# Nanobody substitutions against an AIG2-like domain protein

The target was a gamma-glutamylcyclotransferase AIG2-like domain-containing protein from Burkholderiaceae.

Target sequence, possibly a single domain: MGSEYEFSYFAYGSNMSVRRLVARLPSARVVATGVVTGYKLAFDKVSKDGSGKCDCEHTGVAGDRVYGVIFVVAGGERAALDRFEGVGTGYEPLMVRVETAAGGLYALTYVATKKQTGLRPYHWYKQHVLVGAREANLPEDYVRAINAVVSLEDPDSARTEKELRIYTAA

Starting nanobody, numbered sequentially like the target: EVQLVESGGGLVQAGGSLRLSCAASGSISNILLSRWYRQAPGKQRELVASISFLGITNYVDSVKGRFTISRDNAENTLYLQMNSLKPEDTAVYYCWDLPLGFISKSYWGQGTQVTVSS

Predicted structure:
Amino acid sequence: MGSEYEFSYFAYGSNMSVRRLVARLPSARVVATGVVTGYKLAFDKVSKDGSGKCDCEHTGVAGDRVYGVIFVVAGGERAALDRFEGVGTGYEPLMVRVETAAGGLYALTYVATKKQTGLRPYHWYKQHVLVGAREANLPEDYVRAINAVVSLEDPDSARTEKELRIYTAA
Amino acid sequence: EVQLVESGGGLVQAGGSLRLSCAASGSISNILLSRWYRQAPGKQRELVASISFLGITNYVDSVKGRFTISRDNAENTLYLQMNSLKPEDTAVYYCWDLPLGFISKSYWGQGTQVTVSS
Repeated sequence: MGSEYEFSYFAYGSNMSVRRLVARLPSARVVATGVVTGYKLAFDKVSKDGSGKCDCEHTGVAGDRVYGVIFVVAGGERAALDRFEGVGTGYEPLMVRVETAAGGLYALTYVATKKQTGLRPYHWYKQHVLVGAREANLPEDYVRAINAVVSLEDPDSARTEKELRIYTAA
Repeated sequence: EVQLVESGGGLVQAGGSLRLSCAASGSISNILLSRWYRQAPGKQRELVASISFLGITNYVDSVKGRFTISRDNAENTLYLQMNSLKPEDTAVYYCWDLPLGFISKSYWGQGTQVTVSS
């Protein structure tokens, strides 16, 4: 057998939903949950659809933290991940140190480069984030804070149906 | 250089059990993720089970409830307990380890044959 490379990826937004991520990146597998300190979760990334998406915003404040899921992904799927994250059109890759129950490890994540205050996520996007956060058993107060974020009904009802279809029973 | 060696394969009747082992020939510490794969003749290699350094496991649906992956970190040995074996489980089984790291090179074993007769 030959060798192959895999990389660690920290998801803190809609990609925390394992079902959603594996549909896009079939090799993705959960290896840990963890936290990045000195960052806060925001929904201020500008999307082409007019809504806000998740951002891992650097604050440098010791009490600020972003929780998420670490996946391992096959090296051959890196280009697909960059495309899905919109590298060059609103996100950029960043290496972060993630603290886990067994110590820290470095992982690739994506941070917003196009931001605007006052944006709100669509309901279906917030649902992806909540599903992922609950699946990962992130702290209850953190999940509660995400649930409290005001969201908007997407005027494109077909997009809402398409996005949420993965959670309905067949 | 690390080498992985599988053992515990063989011929078993349907309904039987086997326990596969995968041992490292060199010093391995800080394994991020371990997997078992299998490949039946004429088919693509498929993931069977995985276990992370924190004990998070995943299984392909066809083996859930029948197979159990585990790891003895003190002995650097990966296991696959296979119960209620079926003829469709017949394959060469490969172990796979990924060392801790941001980007890591994975290592494969040579494989062990499991044959389940009806």

All structures and binding effects here were computed and would need experiments to confirm them.

## Leu33Lys

Leu33, in the binder's CDR1, lay against target Val31 and Val72. The predicted change in binding for Leu33Lys was a large decrease from the starting design. The variant could not be placed reliably on the target. Lysine may have been a poor fit because it brought a long, positively charged side chain close to target Arg29.

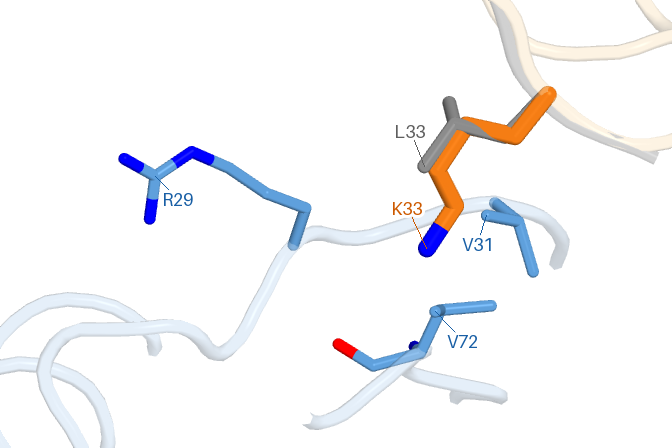
Leu33Lys laid onto the earlier design's pose, with the old side chain in gray, the new one in orange, and target Arg29, Val31 and Val72 in blue. Throughout, dashed lines are the polar contacts of just the one model drawn; the description keeps to bonds found in a majority of the models.

## Ile103Lys, Ser104Lys and Ser106Arg

In CDR3, Ile103 touched target Tyr5, while Ser104 and Ser106 made backbone hydrogen bonds with target Glu6 and Glu4. Ser106 also bonded to the Glu4 backbone through its side chain.

Against the best design so far, this variant was at a large predicted disadvantage. No dependable binding mode emerged. Basic residues might seem natural partners for glutamates, but these long side chains may have disturbed the backbone pairing. Their separate effects were unknown.

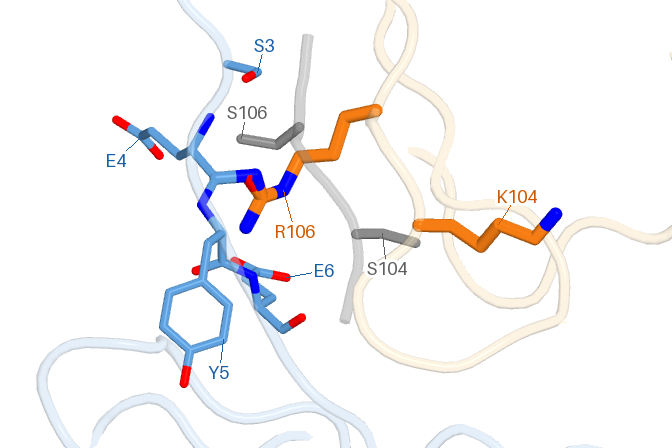
Ser106Arg and Ser104Lys with target Ser3, Glu4, Tyr5 and Glu6.

## Leu54Arg

Leu54, in CDR2, rested against target Ala32, Ala101 and Ala102. It would seem that Leu54Arg left predicted affinity much lower. The modelled complex was too uncertain to give contacts. A patch of three alanines offers methyl groups and no countercharge, which probably suited leucine better than the longer, charged arginine.

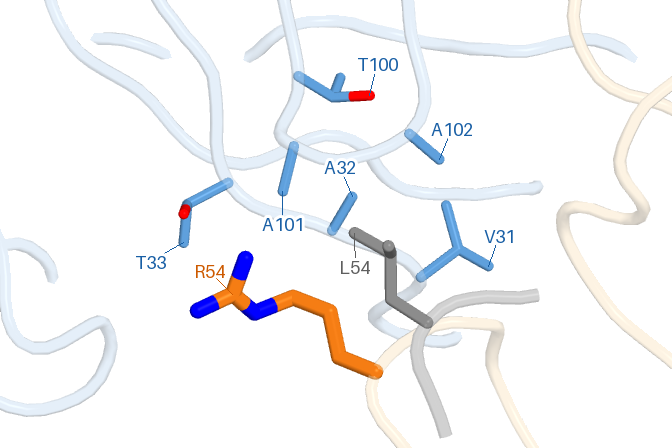
Leu54Arg with target Val31, Ala32, Thr33, Thr100, Ala101 and Ala102.

## Ser52Arg, Ile56Thr and Gly101Arg

In CDR2, Ser52 touched target Val31 and hydrogen-bonded to its backbone, and Ile56 met target Val30. Gly101 in CDR3 only grazed target Ser8.

The computed effect on binding was a large decrease, and the variant found no convincing position on the target. Arginines in place of two very small residues could have crowded the interface, though no single substitution could be blamed.

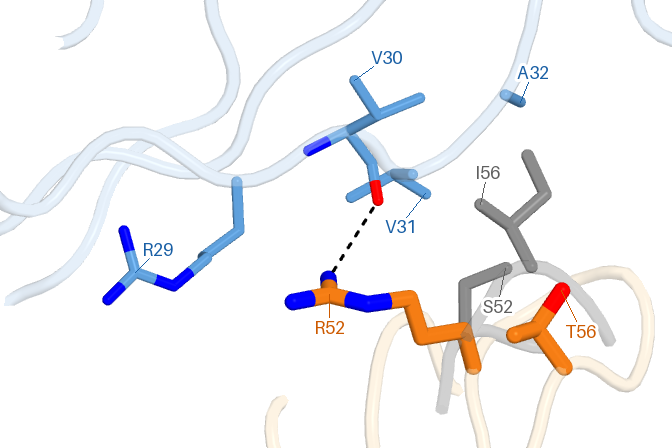
Ser52Arg and Ile56Thr with target Arg29, Val30, Val31 and Ala32.

## Leu32Tyr

Leu32 of CDR1 sat against target Val31 and Val72. When Leu32Tyr was compared with the best design so far, the predicted advantage went to the existing design by a wide margin. The variant's placement was unresolved. Tyrosine's rigid ring and hydroxyl probably fitted the two valines less well than a compact aliphatic side chain.

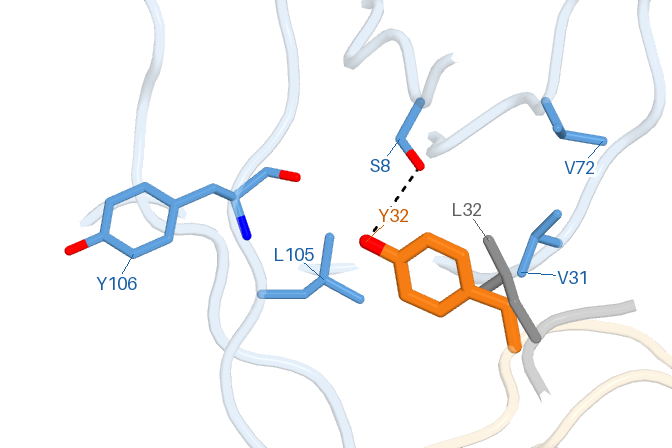
Leu32Tyr with target Ser8, Val31, Val72, Leu105 and Tyr106.

## Phe102Leu

Phe102 in CDR3 made a backbone hydrogen bond with target Ser8, and it nestled against target Met95, Tyr106, Ala107 and Leu108. Phe102Leu appeared to leave predicted affinity far lower. No trustworthy complex was obtained, so the contacts could not explain why such a conservative substitution cost so much in this sequence. The starting design remained the best so far.

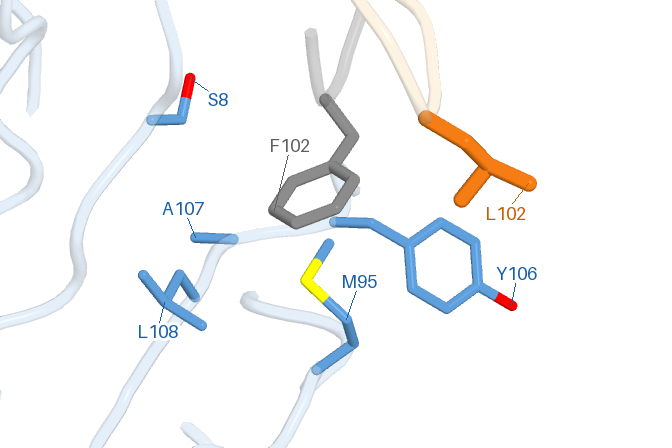
Phe102Leu with target Ser8, Met95, Tyr106, Ala107 and Leu108.

## Leu33Asp, Asn58Asp and Phe102Leu

This variant combined substitutions in all three CDRs. Binder Leu33 had touched target Val31 and Val72, Asn58 had no consistent partner, and Phe102 had occupied the patch around target Met95.

The predicted change in binding was a large increase. The variant became the best design so far, and all three substitutions were carried forward.

Binder Asp33 kept the contact with target Val31 but not Val72, and Asp58 still had no regular contact. Binder Leu102 retained all of the phenylalanine's partners, and neighbouring Gly101 gained a backbone hydrogen bond to target Ser8. The salt bridge from binder Arg35 to target Glu6 disappeared, as did the contact between framework Trp108 and target Met1.

Since Phe102Leu alone had fared badly, its effect evidently depended on one or both aspartates. Negative charge near target Arg29 may have helped, although no salt bridge to it appeared here and credit could not be divided.

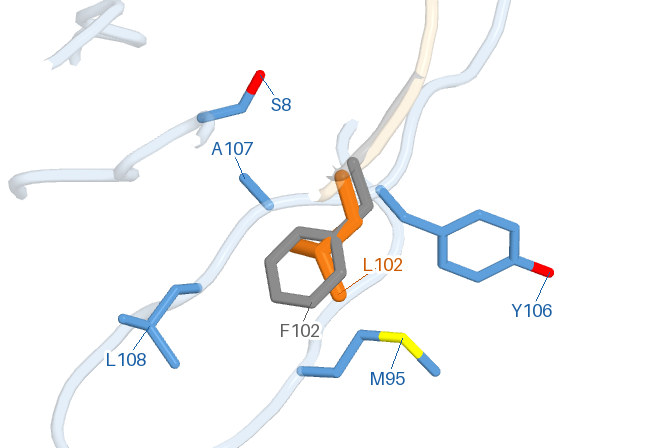
Phe102Leu in the triple variant, with target Ser8, Met95, Tyr106, Ala107 and Leu108.

## Leu102Met

Binder Leu102 now bonded to the backbone of target Ser8 and touched target Met95, Tyr106, Ala107 and Leu108. In predicted binding, Leu102Met and the best design so far were roughly tied, and leucine was kept.

Methionine preserved these contacts except the one with target Leu108. Binder Gly101 lost its bond to Ser8, while binder Ile56 picked up target Ala32. In this background, the patch seemed to accept either medium-sized nonpolar side chain.

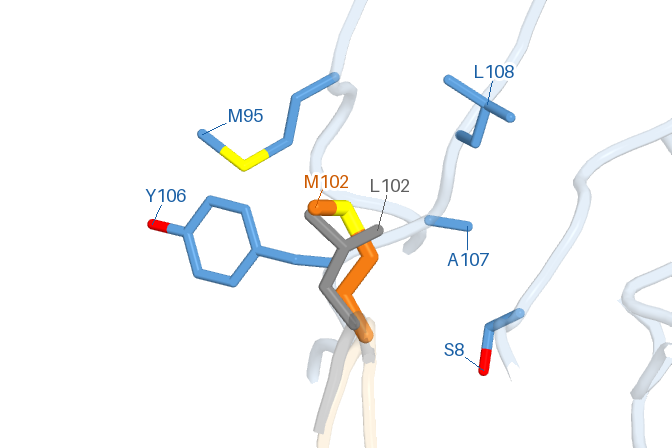
Leu102Met with target Ser8, Met95, Tyr106, Ala107 and Leu108.

## Gly101Ser

Binder Gly101 hydrogen-bonded through its backbone to target Ser8. It would seem that Gly101Ser left expected affinity much lower. The variant had no well-defined position on the target. Glycine can adopt backbone angles that are unfavorable for other residues, and CDR3 may have relied on that freedom here.

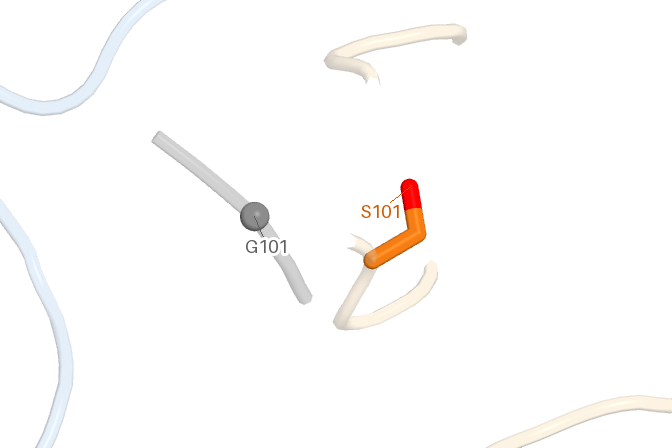
Gly101Ser laid onto the earlier design's pose, with no target residue close enough to be drawn.

## Trp96Gln, Gly101Thr and Ile103Phe

Within CDR3, Trp96 lay against target Glu6, Gly101 bonded to target Ser8, and Ile103 touched target Tyr5. The predicted change in binding for the three substitutions together was a decrease.

Binder Gln96 only brushed Glu6, Thr101 had no lasting contact, and Phe103 still met Tyr5. Binder Leu102 lost target Leu108. Salt bridges formed from binder Asp33 to target Arg29 and from binder Arg35 to target Glu6, but Arg35 also came near the like-charged Arg29. The new ion pairs apparently did not offset that repulsion and the looser CDR3 fit. This variant kept a defined pose, so glycine at binder position 101 was not an absolute requirement for one.

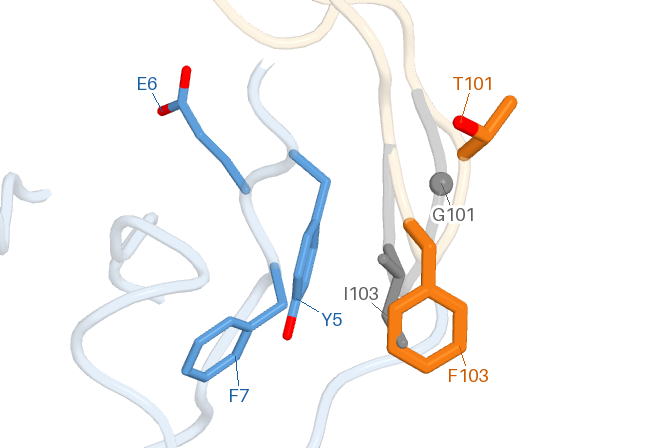
Ile103Phe and Gly101Thr with target Tyr5, Glu6 and Phe7.

## Arg35Lys, Ile56Leu and Ile103Gly

Binder Arg35 made only marginal contact with target Arg29 and Val72, as did binder Ile56 with target Val30, Val31 and Ala32. Ile103 in CDR3 leaned on target Tyr5.

The best design so far held a large predicted advantage over this variant, whose binding mode was uncertain. Ile103Gly removed the side chain that met Tyr5 and probably loosened the loop, making it a plausible but unproven cause.

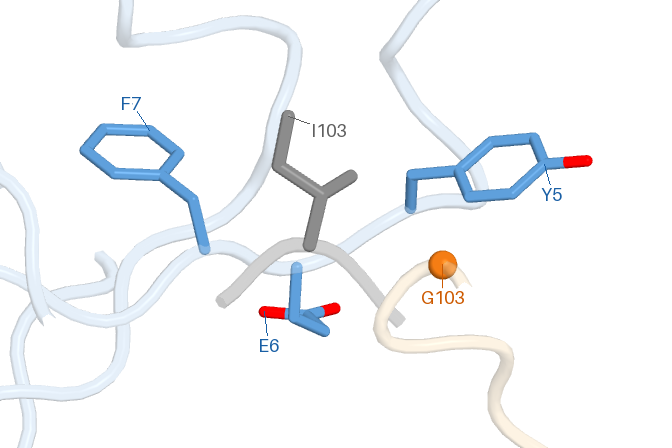
Ile103Gly laid onto the earlier design's pose, with target Tyr5, Glu6 and Phe7.

## Phe53Val

Phe53 in CDR2 touched target Ala32, Thr100, Ala102 and Leu105. Phe53Val appeared to leave predicted affinity higher, and it was carried forward in the new best design so far.

Valine kept only the contact with target Ala102, so added contacts did not explain the gain. A smaller nonpolar side chain may have let CDR2 sit more comfortably beside the target's Thr100–Ala102 loop.

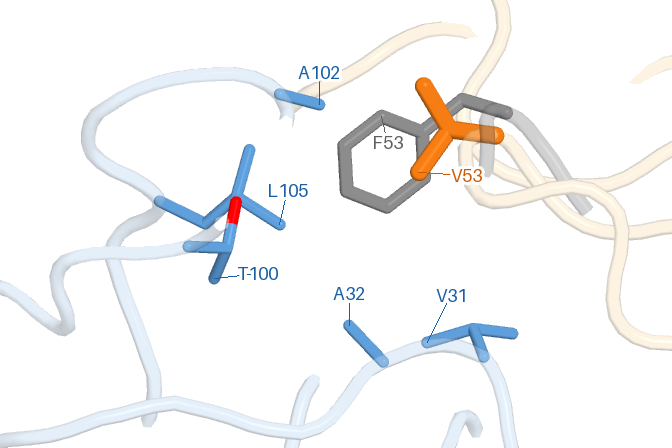
Phe53Val with target Val31, Ala32, Thr100, Ala102 and Leu105.

## Leu32Tyr, Asp33Leu and Leu102Phe

This variant paired Leu32Tyr with a return to the starting residues at binder positions 33 and 102. Leu32 had touched target Val31 and Val72, Asp33 had touched Val31, and Leu102 had met target Ser8 and the Met95 patch.

The computed change in binding was a large decrease, with no reliable placement on the target. This agreed with the earlier result for Leu32Tyr alone, but the two reversions could also have contributed.

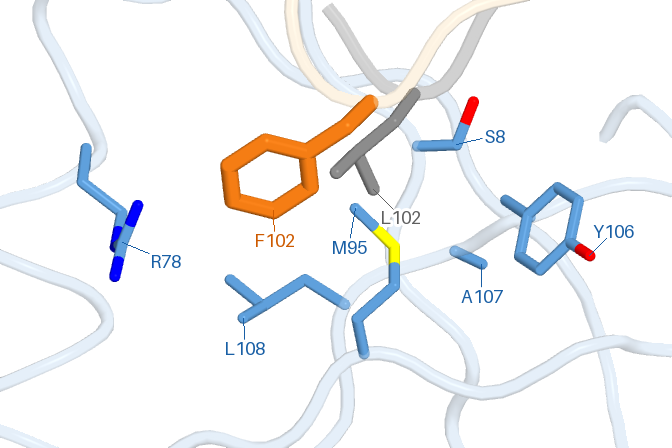
Leu102Phe with target Ser8, Arg78, Met95, Tyr106, Ala107 and Leu108.

## Val53Thr

Binder Val53 rested against target Ala102. Between Val53Thr and the best design so far, predicted binding strongly favored the latter. The variant did not settle into a credible complex. Threonine has nearly valine's shape but swaps a methyl for a hydroxyl, which suggested that this position needed to be nonpolar.

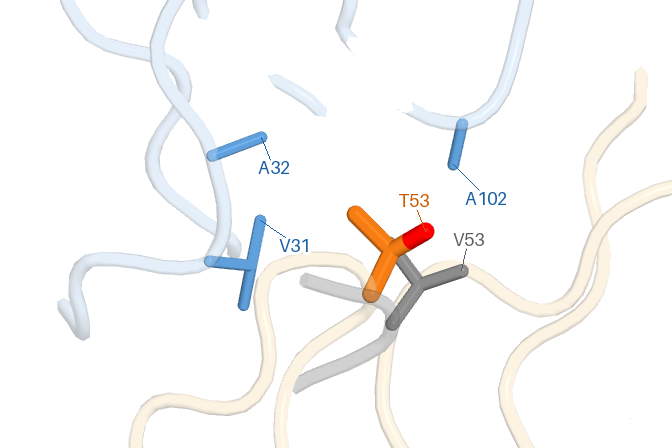
Val53Thr with target Val31, Ala32 and Ala102.

## Ser104Asn

Ser104 in CDR3 paired its backbone with that of target Glu6. It would seem that Ser104Asn left modelled affinity far lower.

Asparagine kept that bond and added close contact with Glu6. However, binder Gly101 and Leu102 both lost their hydrogen bonds to target Ser8, and Leu102 lost target Met95. The larger side chain probably displaced the neighbouring part of CDR3.

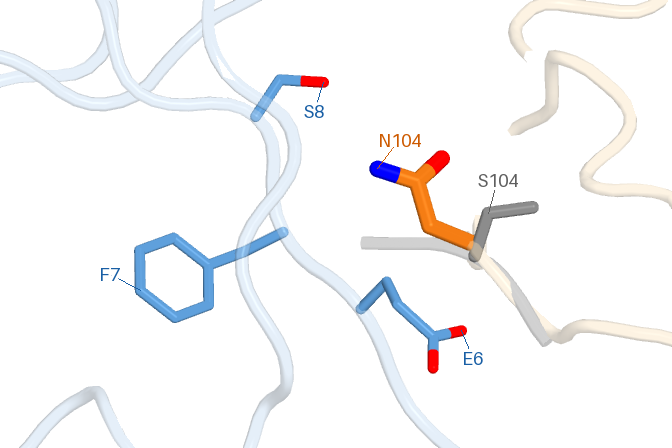
Ser104Asn with target Glu6, Phe7 and Ser8.

## Ser104Arg

The same binder serine, with its backbone bond to target Glu6, was next replaced by arginine. The predicted change in binding was a large decrease.

Arginine retained the backbone bond, lay against Glu6, and added hydrogen bonds to target Ser8 and the backbone of target Tyr106. Yet binder Gly101 and Leu102 lost the same contacts as with asparagine. Both results suggested that this position needed to stay small so that its neighbours could reach the target.

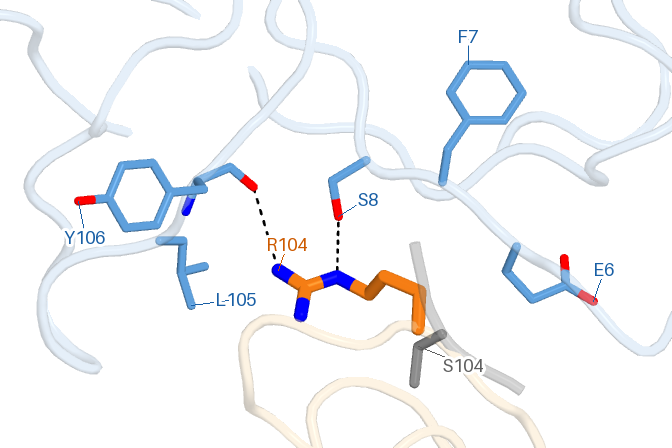
Ser104Arg with target Glu6, Phe7, Ser8, Leu105 and Tyr106.

## Leu54Tyr

Binder Leu54 still sat against target Ala32, Ala101 and Ala102. Compared with Leu54Tyr, the best design so far had a large advantage in predicted binding.

Tyrosine kept target Ala32 and reached target Thr100, but lost Ala101 and Ala102. Framework Tyr94 gained a contact with target Met1. Taken with Leu54Arg, this suggested that the alanine patch suited leucine better than larger side chains with polar ends.

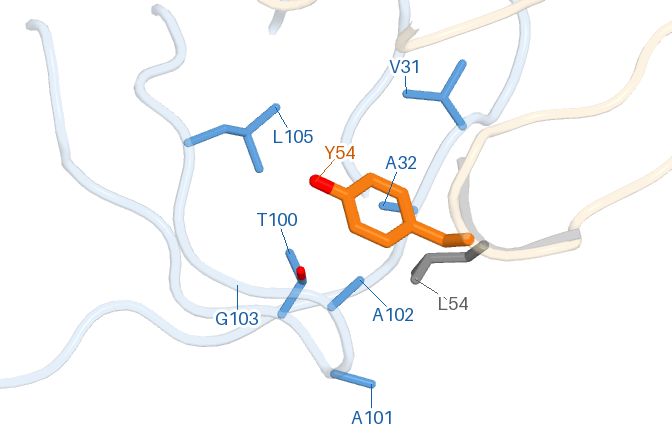
Leu54Tyr with target Val31, Ala32, Thr100, Ala101, Ala102, Gly103 and Leu105.

## The final design and what the target favors

The best design overall carried Leu33Asp, Phe53Val, Asn58Asp and Phe102Leu. It was predicted to bind far better than the starting nanobody, with a confidently modelled interface.

Final sequence: EVQLVESGGGLVQAGGSLRLSCAASGSISNILDSRWYRQAPGKQRELVASISVLGITDYVDSVKGRFTISRDNAENTLYLQMNSLKPEDTAVYYCWDLPLGLISKSYWGQGTQVTVSS

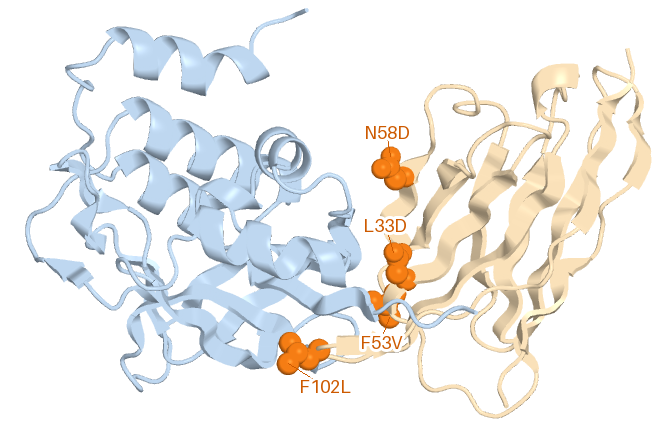
The final complex, with the target in pale blue, the binder in pale orange and side chains that differ from the start as orange spheres.

The predictions favored a CDR3 running along the target's Glu4–Ser8 segment, held by backbone hydrogen bonds from binder Gly101, Leu102, Ser104 and Ser106. Glycine was preferred at binder position 101 and a small serine at 104. With both aspartates present, binder position 102 accepted leucine or methionine against the patch around target Met95. Binder Trp96, Leu98, Leu100 and Ile103 supplied further packing, though none was tested alone.

In CDR1 and CDR2, the predictions favored compact nonpolar side chains: binder Leu32 against target Val31 and Val72, Val53 against target Ala102, and Leu54 against the alanine patch. Binder Ser52 added a hydrogen bond to the target Val31 backbone. Asp33, Asp58 and Leu102 were supported only as a set.

The predictions argued against tyrosine at binder positions 32 and 54, a hydroxyl at 53, and larger side chains at 101 or 104. They also argued against added positive charge at the interface, since every variant that introduced lysine or arginine was predicted to bind far worse, even beside the target's glutamates.